Engineer: The target is a GNAT-like C-terminal domain-containing protein from Kribbella.

Target sequence: MLSTHRQVTGRAGAGLFPLWGPPLRFRSADVQIGRHSFTRAQLALGDGPAGYGLMIHVPPIGPLDATASEESISAAERYFAQWYPEEPVTVFSCTSWLLDPQLAEYLHPESNILRFQRRFTLLPELPPDDPHEGDREMMRLGLQVTPPERSLEAEDLARVPQHTTLQRAFVAHLRSGRHWAKRTGVRLPAAP

Starting nanobody, numbered sequentially along the chain: QVQLQESGGGLVQPGGSLRLSCAASGSISSLLFLGWYRQAPGKQRELVAAIILGSNIKYADSVKGRFTISRDNAKNTVYLQMNSLKPEDTAVYYCTAQFFGETDLYWGQGTQVTVSS

The predicted pose of the binder on its target:
């Protein structure tokens, strides 16, 4: 069941590759633990042993409360250490519009989002193939407004409500000719 | 106090190959990003290839299928195998690294690659 998929090999993978046995286990990779959900990942390290990590997801199920978020990550460390002891987690990662540092131009420094960002070391920005990728993600997940599949136009921005700081930031940033970005941040687990 | 040392640049004919190496020295326990940028005269630096978290490989579109990035963890060395080289690949190639807890990148001194018939 787990033999070939638990082997620590030097096989190159496609980035953070979910550790896998039969197809059934692959389909249930996300685990909800409090505020966040988590995906197990195997790091491809060239010829060396693969490392293991957890991808952090931020489902749109309520406020990104700083205490709830940290409790969730801590609980995940315990959960995966208990149920997957052969996969010692060496890194957490998160890829999201929430990690875009441009949000600091608009949000209060102690907002839940900026407090969340500061828990991560931000990777260098890699230019996306589609400049609207981050814009659509923020619109869909952050604003809960379905984006068009085409490029965003002035009429699309006019339909965004302007009641919250995030809504106003979204529109103002795009109207300045800039784009929002999906960014990746990483953090180390608590000391081993 | 990390130092990056590139090697392997040089002059090569179109269609030829080169292999660049970059050795990282110093404390390495928190290495996050390791990769290659290049800068042609009069142009901005651009990403060529990178390994993130030891497993997430990204390539610039202009080099996909021709260049291969790899890493030897035992030697803390990253390689860039450059095949089917074109005159457009002529540039100074820089090794770069990032460590957990640090936002700034570390840069090597660069190595010249010249593709000329």
């Amino acid at each position: 069941m787990l033999s070939t998929h638990r082997q620590v090999t030097g096989r190159a993978g496609a980035g953070l590759f979910p550790l896998w046995g039969p197809p059934l286990r692959f389909r249930s990779a996300d685990v909800q633990i409090g505020r966040h959900s988590f995906t197990r990942a195997q790091l491809a390290l060239g010829d060396g042993p693969a490392g293991y990590g957890l991808m952090i997801h931020v489902p749109p199920i309520g406020p990104l409360d700083a205490t709830a978020s940290e409790e969730s990550i801590s609980a995940a460390e315990r959960y995966f250490a208990q149920w997957y002891p052969e996969e010692p987690v060496t890194v957490f990662s998160c890829t999201s519009w929430l990690l875009d540092p441009q949000l600091a131009e608009y949000l209060h420094p102690e907002s839940n989002i900026l407090r969340f960002q500061r828990r991560f070391t931000l990777l260098p920005e890699l230019p996306p193939d589609d400049p609207h990728e981050g814009d659509r993600e923020m619109m869909r997940l952050g604003l809960q407004v379905t984006p068009p599949e085409r490029s965003l136009e002035a009429e699309d921005l006019a339909r965004v409500p302007q009641h919250t700081t995030l809504q106003r930031a979204f529109v103002a940033h795009l109207r300045s000719g800039r784009h929002w970005a999906k960014r990746t941040g990483v953090r180390l687990p608590a000391a081993p | 106090q990390v130092q990056l040392q590139e090697s392997g640049g040089g002059l090569v004919q179109p269609g030829g190959s080169l292999r660049l190496s970059c050795a990282a020295s110093g404390s390495i326990s928190s290495l996050l990003f390791l990769g290659w940028y290049r800068q042609a005269p009069g142009k901005q630096r651009e990403l060529v290839a990178a390994i993130i978290l030891g497993s997430n490989i990204k390539y610039a579109d202009s080099v996909k299928g021709r260049f291969t990035i790899s890493r030897d963890n035992a030697k803390n060395t990253v390689y860039l195998q450059m095949n089917s080289l074109k005159p457009e690949d002529t540039a100074v190639y820089y090794c770069t690294a990032q460590f957990f807890g640090e936002t700034d990148l570390y840069w090597g001194q660069g190595t010249q690659v010249t593709v000329s018939s």

All structures and outcomes here are computed, not measured.

If we swap in Leu32Phe, in the binder's CDR1, does it hold onto the target any differently?

Analyst: Not really; predicted binding is about the same. Neither the starting design nor this candidate settles into a reliable pose, so there are no trustworthy contacts to compare. The starting design remains the running best.

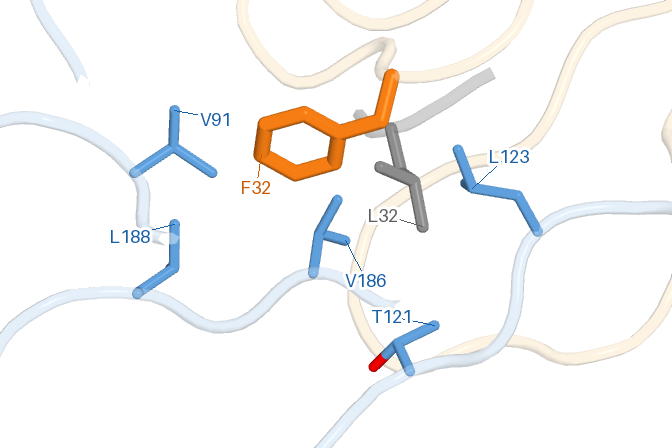
Leu32Phe near target Val91, Thr121, Leu123, Val186 and Leu188, with the old side chain gray, the new one orange and target residues blue. Only one of the repeated predictions is pictured each time, with dashes for its possible hydrogen bonds; the description keeps to bonds found in a majority of the models.

Engineer: Which direction does binding move with Leu53Glu, in CDR2?

Analyst: Downward, in the prediction. A hydrophobic side chain becomes a charged one, which is costly to bury, but the placement is uncertain both before and after, so contacts cannot explain the drop. Leu53 stays.

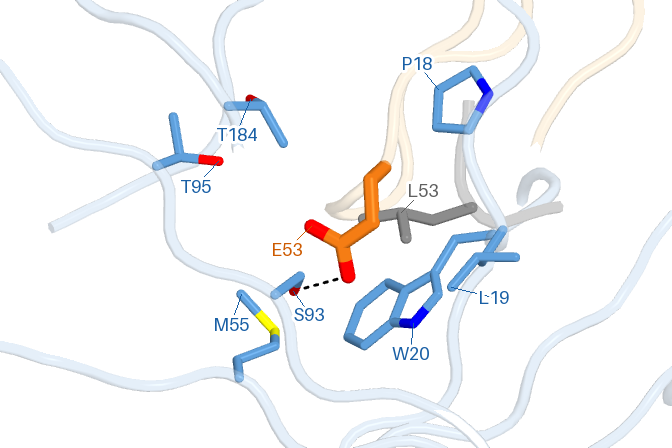
Leu53Glu near target Pro18, Leu19, Trp20 and Met55, with the old binder laid onto the new pose.

Engineer: Is Gly54Val/Phe100Tyr, in CDR2 and CDR3, worth synthesizing for tighter binding?

Analyst: Yes, likely worth it: predicted binding improves, and a credible pose appears. The binder's Val54 rests against target Leu45. Its Tyr100 lies against target Thr121, Val186, Arg187 and Leu188, and hydrogen-bonds to the Leu188 backbone. Valine adds hydrophobic surface that glycine lacks, and tyrosine adds a hydroxyl to the ring. Either could help, and they arrive together, so neither gets sole credit. Both enter the running best.

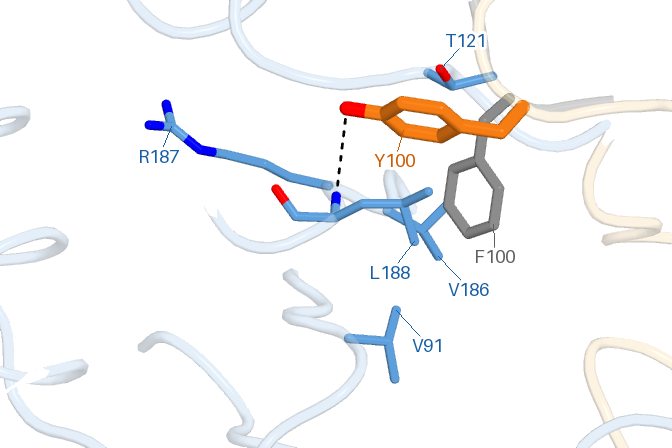
Phe100Tyr with target Val91, Thr121, Val186, Arg187 and Leu188.

Engineer: Is Phe33Ala/Gly101Ser, in CDR1 and CDR3, bad news for binding?

Analyst: Yes, very bad news: predicted binding falls sharply and the pose becomes unreliable. In the running best, Phe33 leans on target Pro124, and the Gly101 backbone hydrogen-bonds to target Thr121. Alanine may be too short to reach the proline, while serine could restrict a flexible turn. This pair alone cannot separate those effects, and we keep neither.

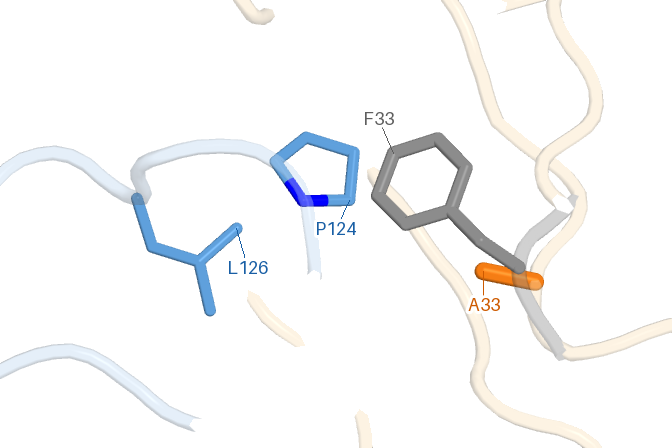
Phe33Ala near target Pro124 and Leu126, with the variant laid onto the earlier design's pose.

Engineer: Does Leu32Tyr/Glu102Leu, also in CDR1 and CDR3, change the binder's hold?

Analyst: Not really; the modelled hold is much as before. The binder's Leu32 touches target Thr121, Leu123 and Val186, whereas Tyr32 touches Val91, Val186 and Leu188, perhaps trading one largely hydrophobic patch for a comparable one. Binder residue 102 only grazes Thr121 as either glutamate or leucine. The running best is unchanged.

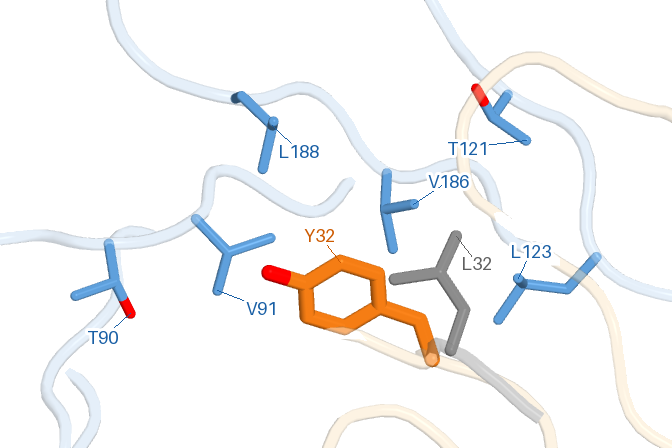
Leu32Tyr with target Val91, Thr121, Leu123, Val186 and Leu188.

Engineer: Which way does binding move with Gly101Glu?

Analyst: Nowhere; the prediction stays flat. The hydrogen bond to target Thr121 survives, as it uses the binder's backbone and needs no particular side chain. Elsewhere, binder Ile51 meets target Leu45 and binder Val54 meets target Ser93, to no net benefit. Gly101 stays.

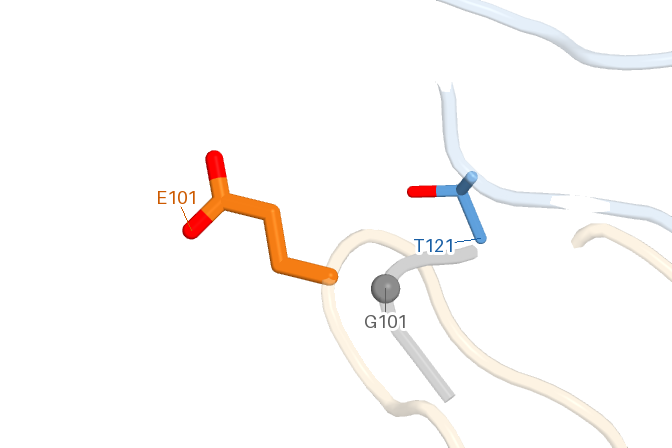
Gly101Glu beside target Thr121.

Engineer: Would Phe99Leu/Tyr100Phe, both in CDR3, be worth making?

Analyst: No, it probably binds worse, according to the model. Binder residue 99 only brushes target Thr121 either way. Phe100 still touches target Val186 and Leu188, but loses Thr121, Arg187 and the hydrogen bond to the Leu188 backbone, and the pose moves. The missing hydroxyl is a plausible cause, though Phe99Leu may contribute. Neither mutation is carried forward.

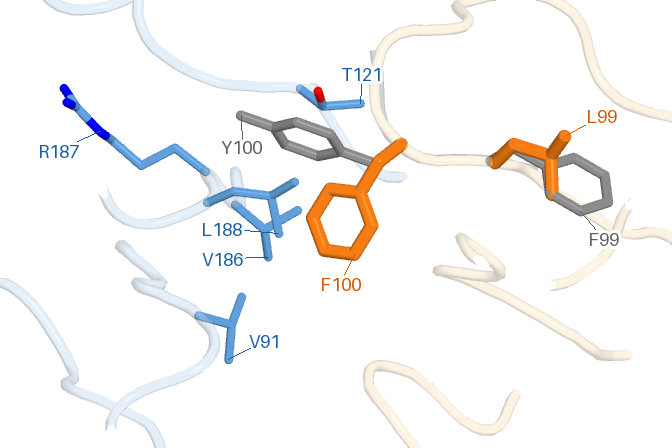
Phe99Leu/Tyr100Phe with target Val91, Thr121, Val186, Arg187 and Leu188.

Engineer: Is Leu32Ile bad news for the binder?

Analyst: No, it is predicted to be neither good nor bad. Isoleucine, the same size as leucine but branched differently, still meets target Thr121, Leu123 and Val186. The binder repositions and its Tyr100 loses the hydrogen bond to target Leu188 at no evident cost, which suggests that bond is not the whole of tyrosine's value. We keep Leu32.

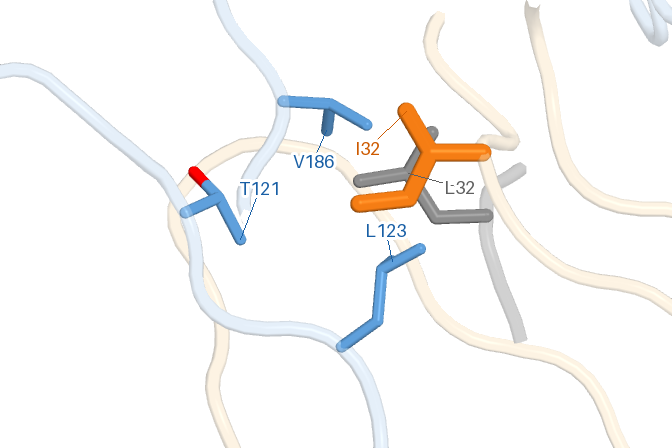
Leu32Ile with target Thr121, Leu123 and Val186.

Engineer: If we swap in Val54Leu, does the binder hold on any differently?

Analyst: Not really; the computed hold is similar. Valine sits against target Leu45, while the longer leucine only skims Ala44 and Leu45. That the looser contact costs so little suggests close packing on this target loop is not essential. Val54 remains.

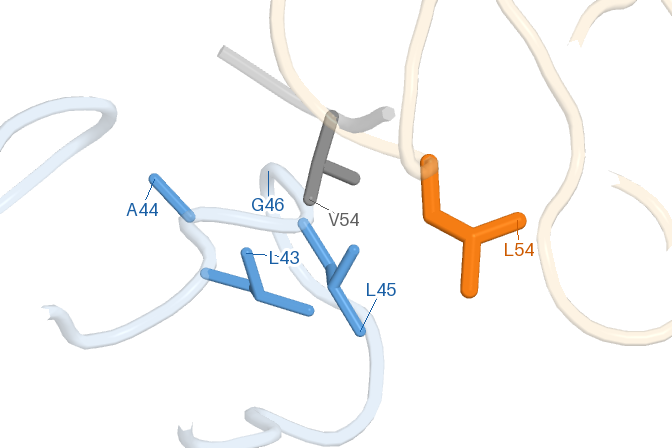
Val54Leu beside target Leu43, Ala44, Leu45 and Gly46.

Engineer: Where does binding go with Tyr100Leu?

Analyst: Downward, the model predicts. Leucine keeps contact with target Leu188 but gives up Thr121, Val186, Arg187 and the hydrogen bond, and the pose changes. This mutation comes alone, so the loss belongs to position 100. Hydrophobicity seems insufficient here: tyrosine's broad ring can lie across the end of the target strand while its hydroxyl reaches the backbone. Tyr100 stays.

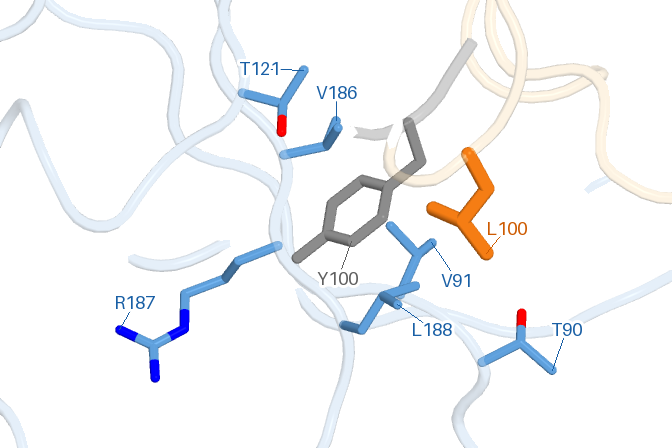
Tyr100Leu with target Val91, Thr121, Val186, Arg187 and Leu188.

Engineer: Is Gly101Ala worth synthesizing if I want tighter binding?

Analyst: Probably not; predicted binding looks unchanged. Alanine preserves the backbone hydrogen bond to target Thr121. The binder settles differently, bringing its Ile51 against target Leu45 and Gly46 and its Val54 against target Val91, but extra contacts need not mean a better interface. The running best stands.

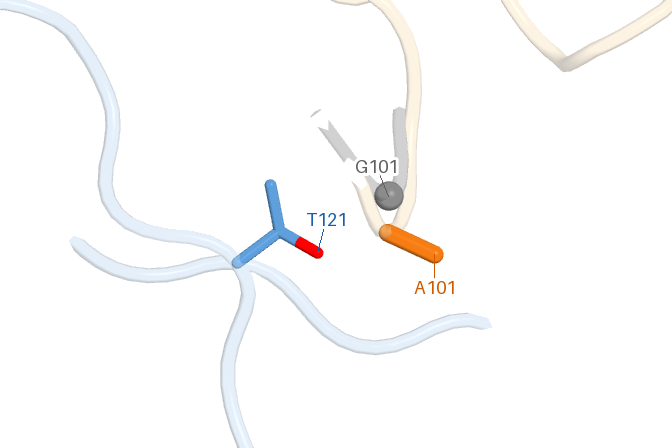
Gly101Ala beside target Thr121.

Engineer: Does Gly101Leu spell trouble for binding?

Analyst: No, the prediction is neutral. The backbone bond to target Thr121 persists as the pose adjusts, with binder Ile51 reaching target Leu45 and binder Val54 reaching target Val91 and Ser93. We keep glycine, but glutamate, alanine and leucine are all tolerated. That points to Phe33Ala as the likelier culprit in the earlier Phe33Ala/Gly101Ser candidate.

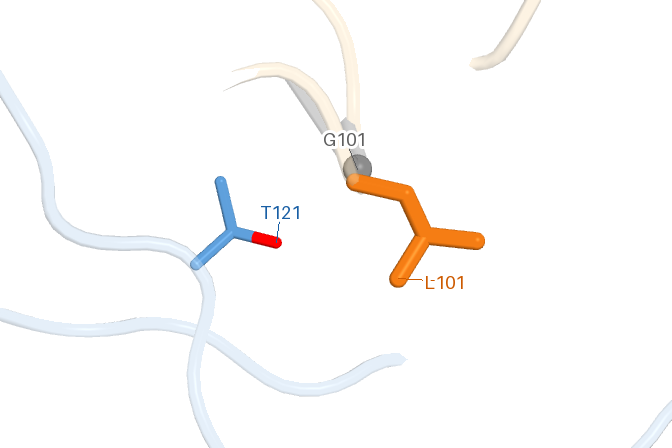
Gly101Leu beside target Thr121.

Engineer: With Phe33Ser/Val54Tyr, does the binder grip the target any differently?

Analyst: Yes, it loses much of its predicted hold, and no dependable pose remains. Small, polar serine is a poor substitute for Phe33 against target Pro124, and tyrosine may be too bulky where Val54 meets target Leu45. Either could be responsible, although both candidates with a small residue at 33 fare badly. Both mutations are dropped.

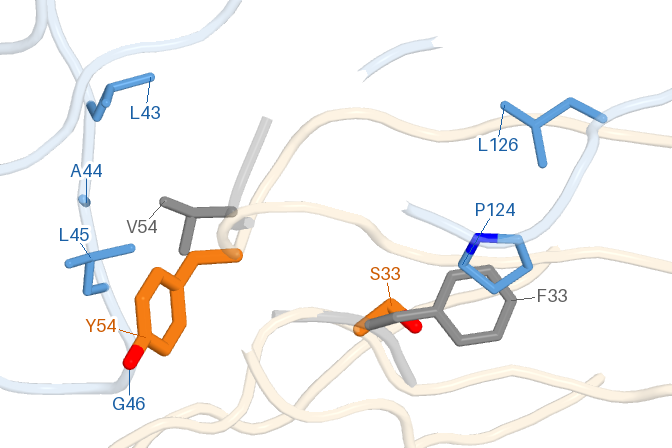
Phe33Ser/Val54Tyr near target Leu45, Gly46, Pro124 and Leu126, with the variant laid onto the earlier design's pose.

Engineer: Which direction does binding move with Phe33Leu?

Analyst: Upward, and by a large predicted margin. Leu33 keeps the contact with target Pro124 and adds Trp20. The binder also reseats itself: its framework residue Leu47 now meets Trp20, and Ile52 and Asn56 in CDR2 meet target Leu19. My inference is that leucine is large enough to cover the proline, yet more compact than the rigid phenyl ring, letting the binder close onto the Leu19 and Trp20 loop. This becomes the running best.

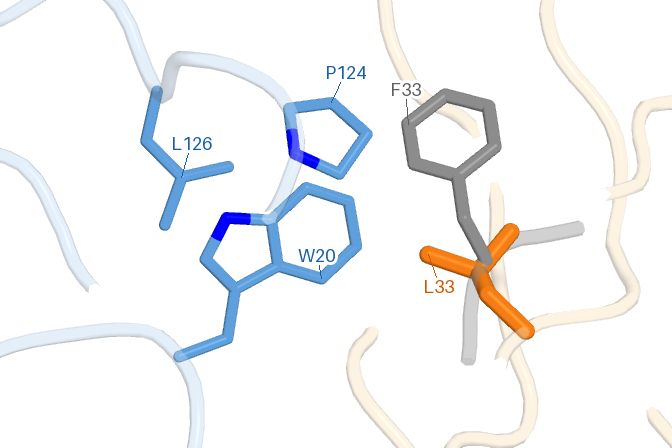
Phe33Leu with target Trp20, Pro124 and Leu126.

Engineer: Would Leu33Ala be worth making for a tighter binder?

Analyst: No, it is expected to bind far worse. Leucine bridges target Trp20 and Pro124; with alanine, the model cannot place the binder with confidence. A methyl group presumably leaves that hydrophobic space unfilled. Shrinking this residue therefore seems to help only up to a point, and Leu33 stays.

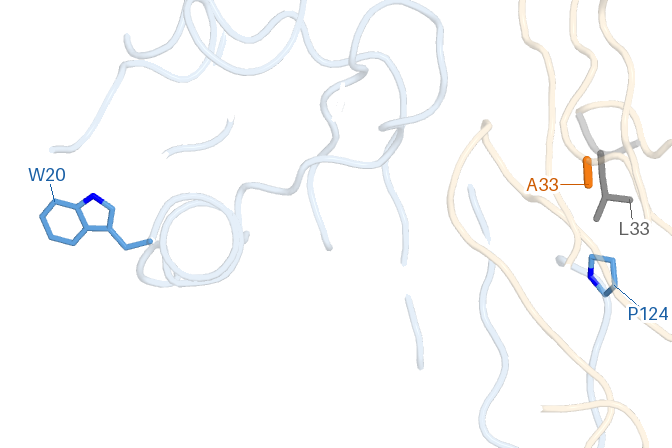
Leu33Ala near target Trp20 and Pro124.

Engineer: Is Ile52Asp/Leu53Ile, in CDR2, bad news for binding?

Analyst: Yes, the predicted loss is large. The binder's Ile52 lies against target Leu19 and Trp20, whereas Asp52 ends up at Leu123. Binder Leu53 touches target Leu19 and Val91, and Ile53 retains only Val91. As the pose moves, binder Val54 picks up Val91, but Leu33 and Leu47 lose Trp20, and Asn56 loses Leu19. Putting a carboxylate against that hydrophobic loop is the likelier cause, though the mutations are not separated. We keep Ile52 and Leu53.

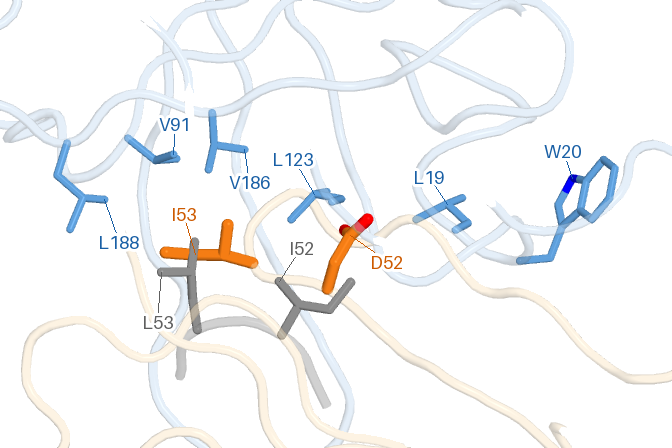
Ile52Asp/Leu53Ile with target Leu19, Trp20, Val91 and Leu123.

Engineer: If we swap in Thr103Asn, in CDR3, does the hold change?

Analyst: Yes, the binder is predicted to hold on better. Thr103 has no consistent contact with the target, while Asn103 nestles against target Leu122 and hydrogen-bonds to its backbone. Asparagine's amide extends farther than threonine's hydroxyl, which probably lets it reach an available backbone group on this loop. The mutation joins the running best.

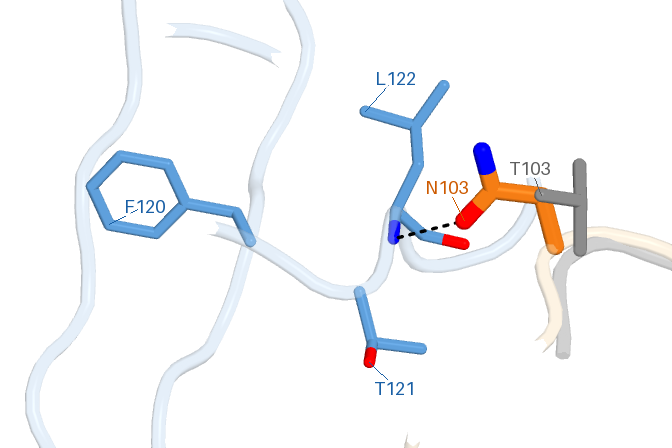
Thr103Asn with target Phe120, Thr121 and Leu122.

Engineer: With Leu33 and Asn103 in place, which way does Tyr100Leu move binding?

Analyst: Downward again in the prediction. Tyrosine touches target Thr121, Arg187 and Leu188 and hydrogen-bonds to the Leu188 backbone; leucine is left with only the side-by-side contact with Leu188. The gains elsewhere apparently do not make tyrosine dispensable, so it stays.

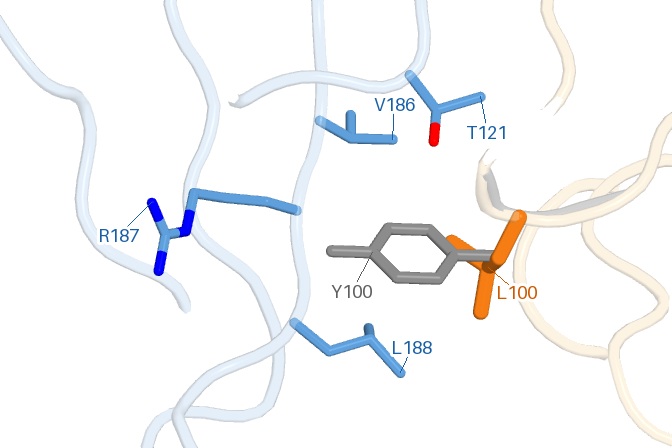
Tyr100Leu with target Thr121, Val186, Arg187 and Leu188.

Engineer: Which design is best overall?

Analyst: The one carrying Phe33Leu/Gly54Val/Phe100Tyr/Thr103Asn. It is predicted to bind far better than the start, with a confidently modelled interface.

Its sequence: QVQLQESGGGLVQPGGSLRLSCAASGSISSLLLLGWYRQAPGKQRELVAAIILVSNIKYADSVKGRFTISRDNAKNTVYLQMNSLKPEDTAVYYCTAQFYGENDLYWGQGTQVTVSS

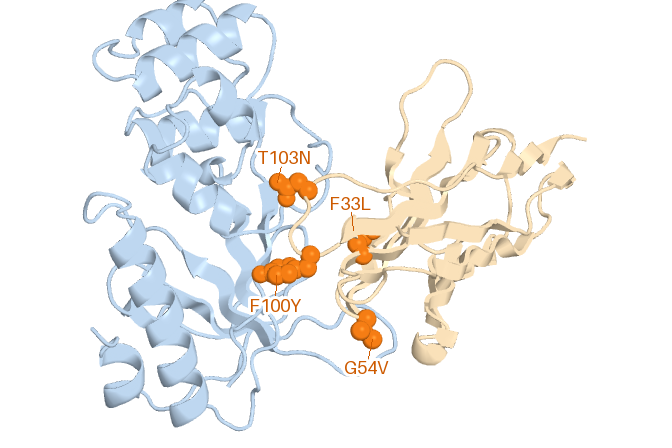
The whole final complex, with the target pale blue, the binder pale orange and side chains that differ from the start as orange spheres.

Engineer: What does this target want from a binder?

Analyst: The predictions favor hydrophobic packing around target Leu19, Trp20 and Pro124, together with hydrogen bonds to the target's backbone. At binder position 33, they favor leucine, spanning Trp20 and Pro124. Ile52 covers Leu19 and Trp20, supported by Leu47 and Lys58 on Trp20 and Asn56 on Leu19, while Leu53 meets target Val91.

In CDR3, they favor tyrosine at 100, for its ring and its bond to the target's Leu188 backbone, and asparagine at 103, which joins Gln98 in bonding to the target's Leu122 backbone. Binder position 101 contributes through its own backbone and accepts varied side chains. Position 32 tolerates several large, mostly hydrophobic residues, and 54, which has no steady contact in the final model, takes valine or leucine.

The predictions disfavor a small residue at 33, leucine at 100 and glutamate at 53. Aspartate at 52 and phenylalanine at 100 also look risky, though those losses each involve a second mutation.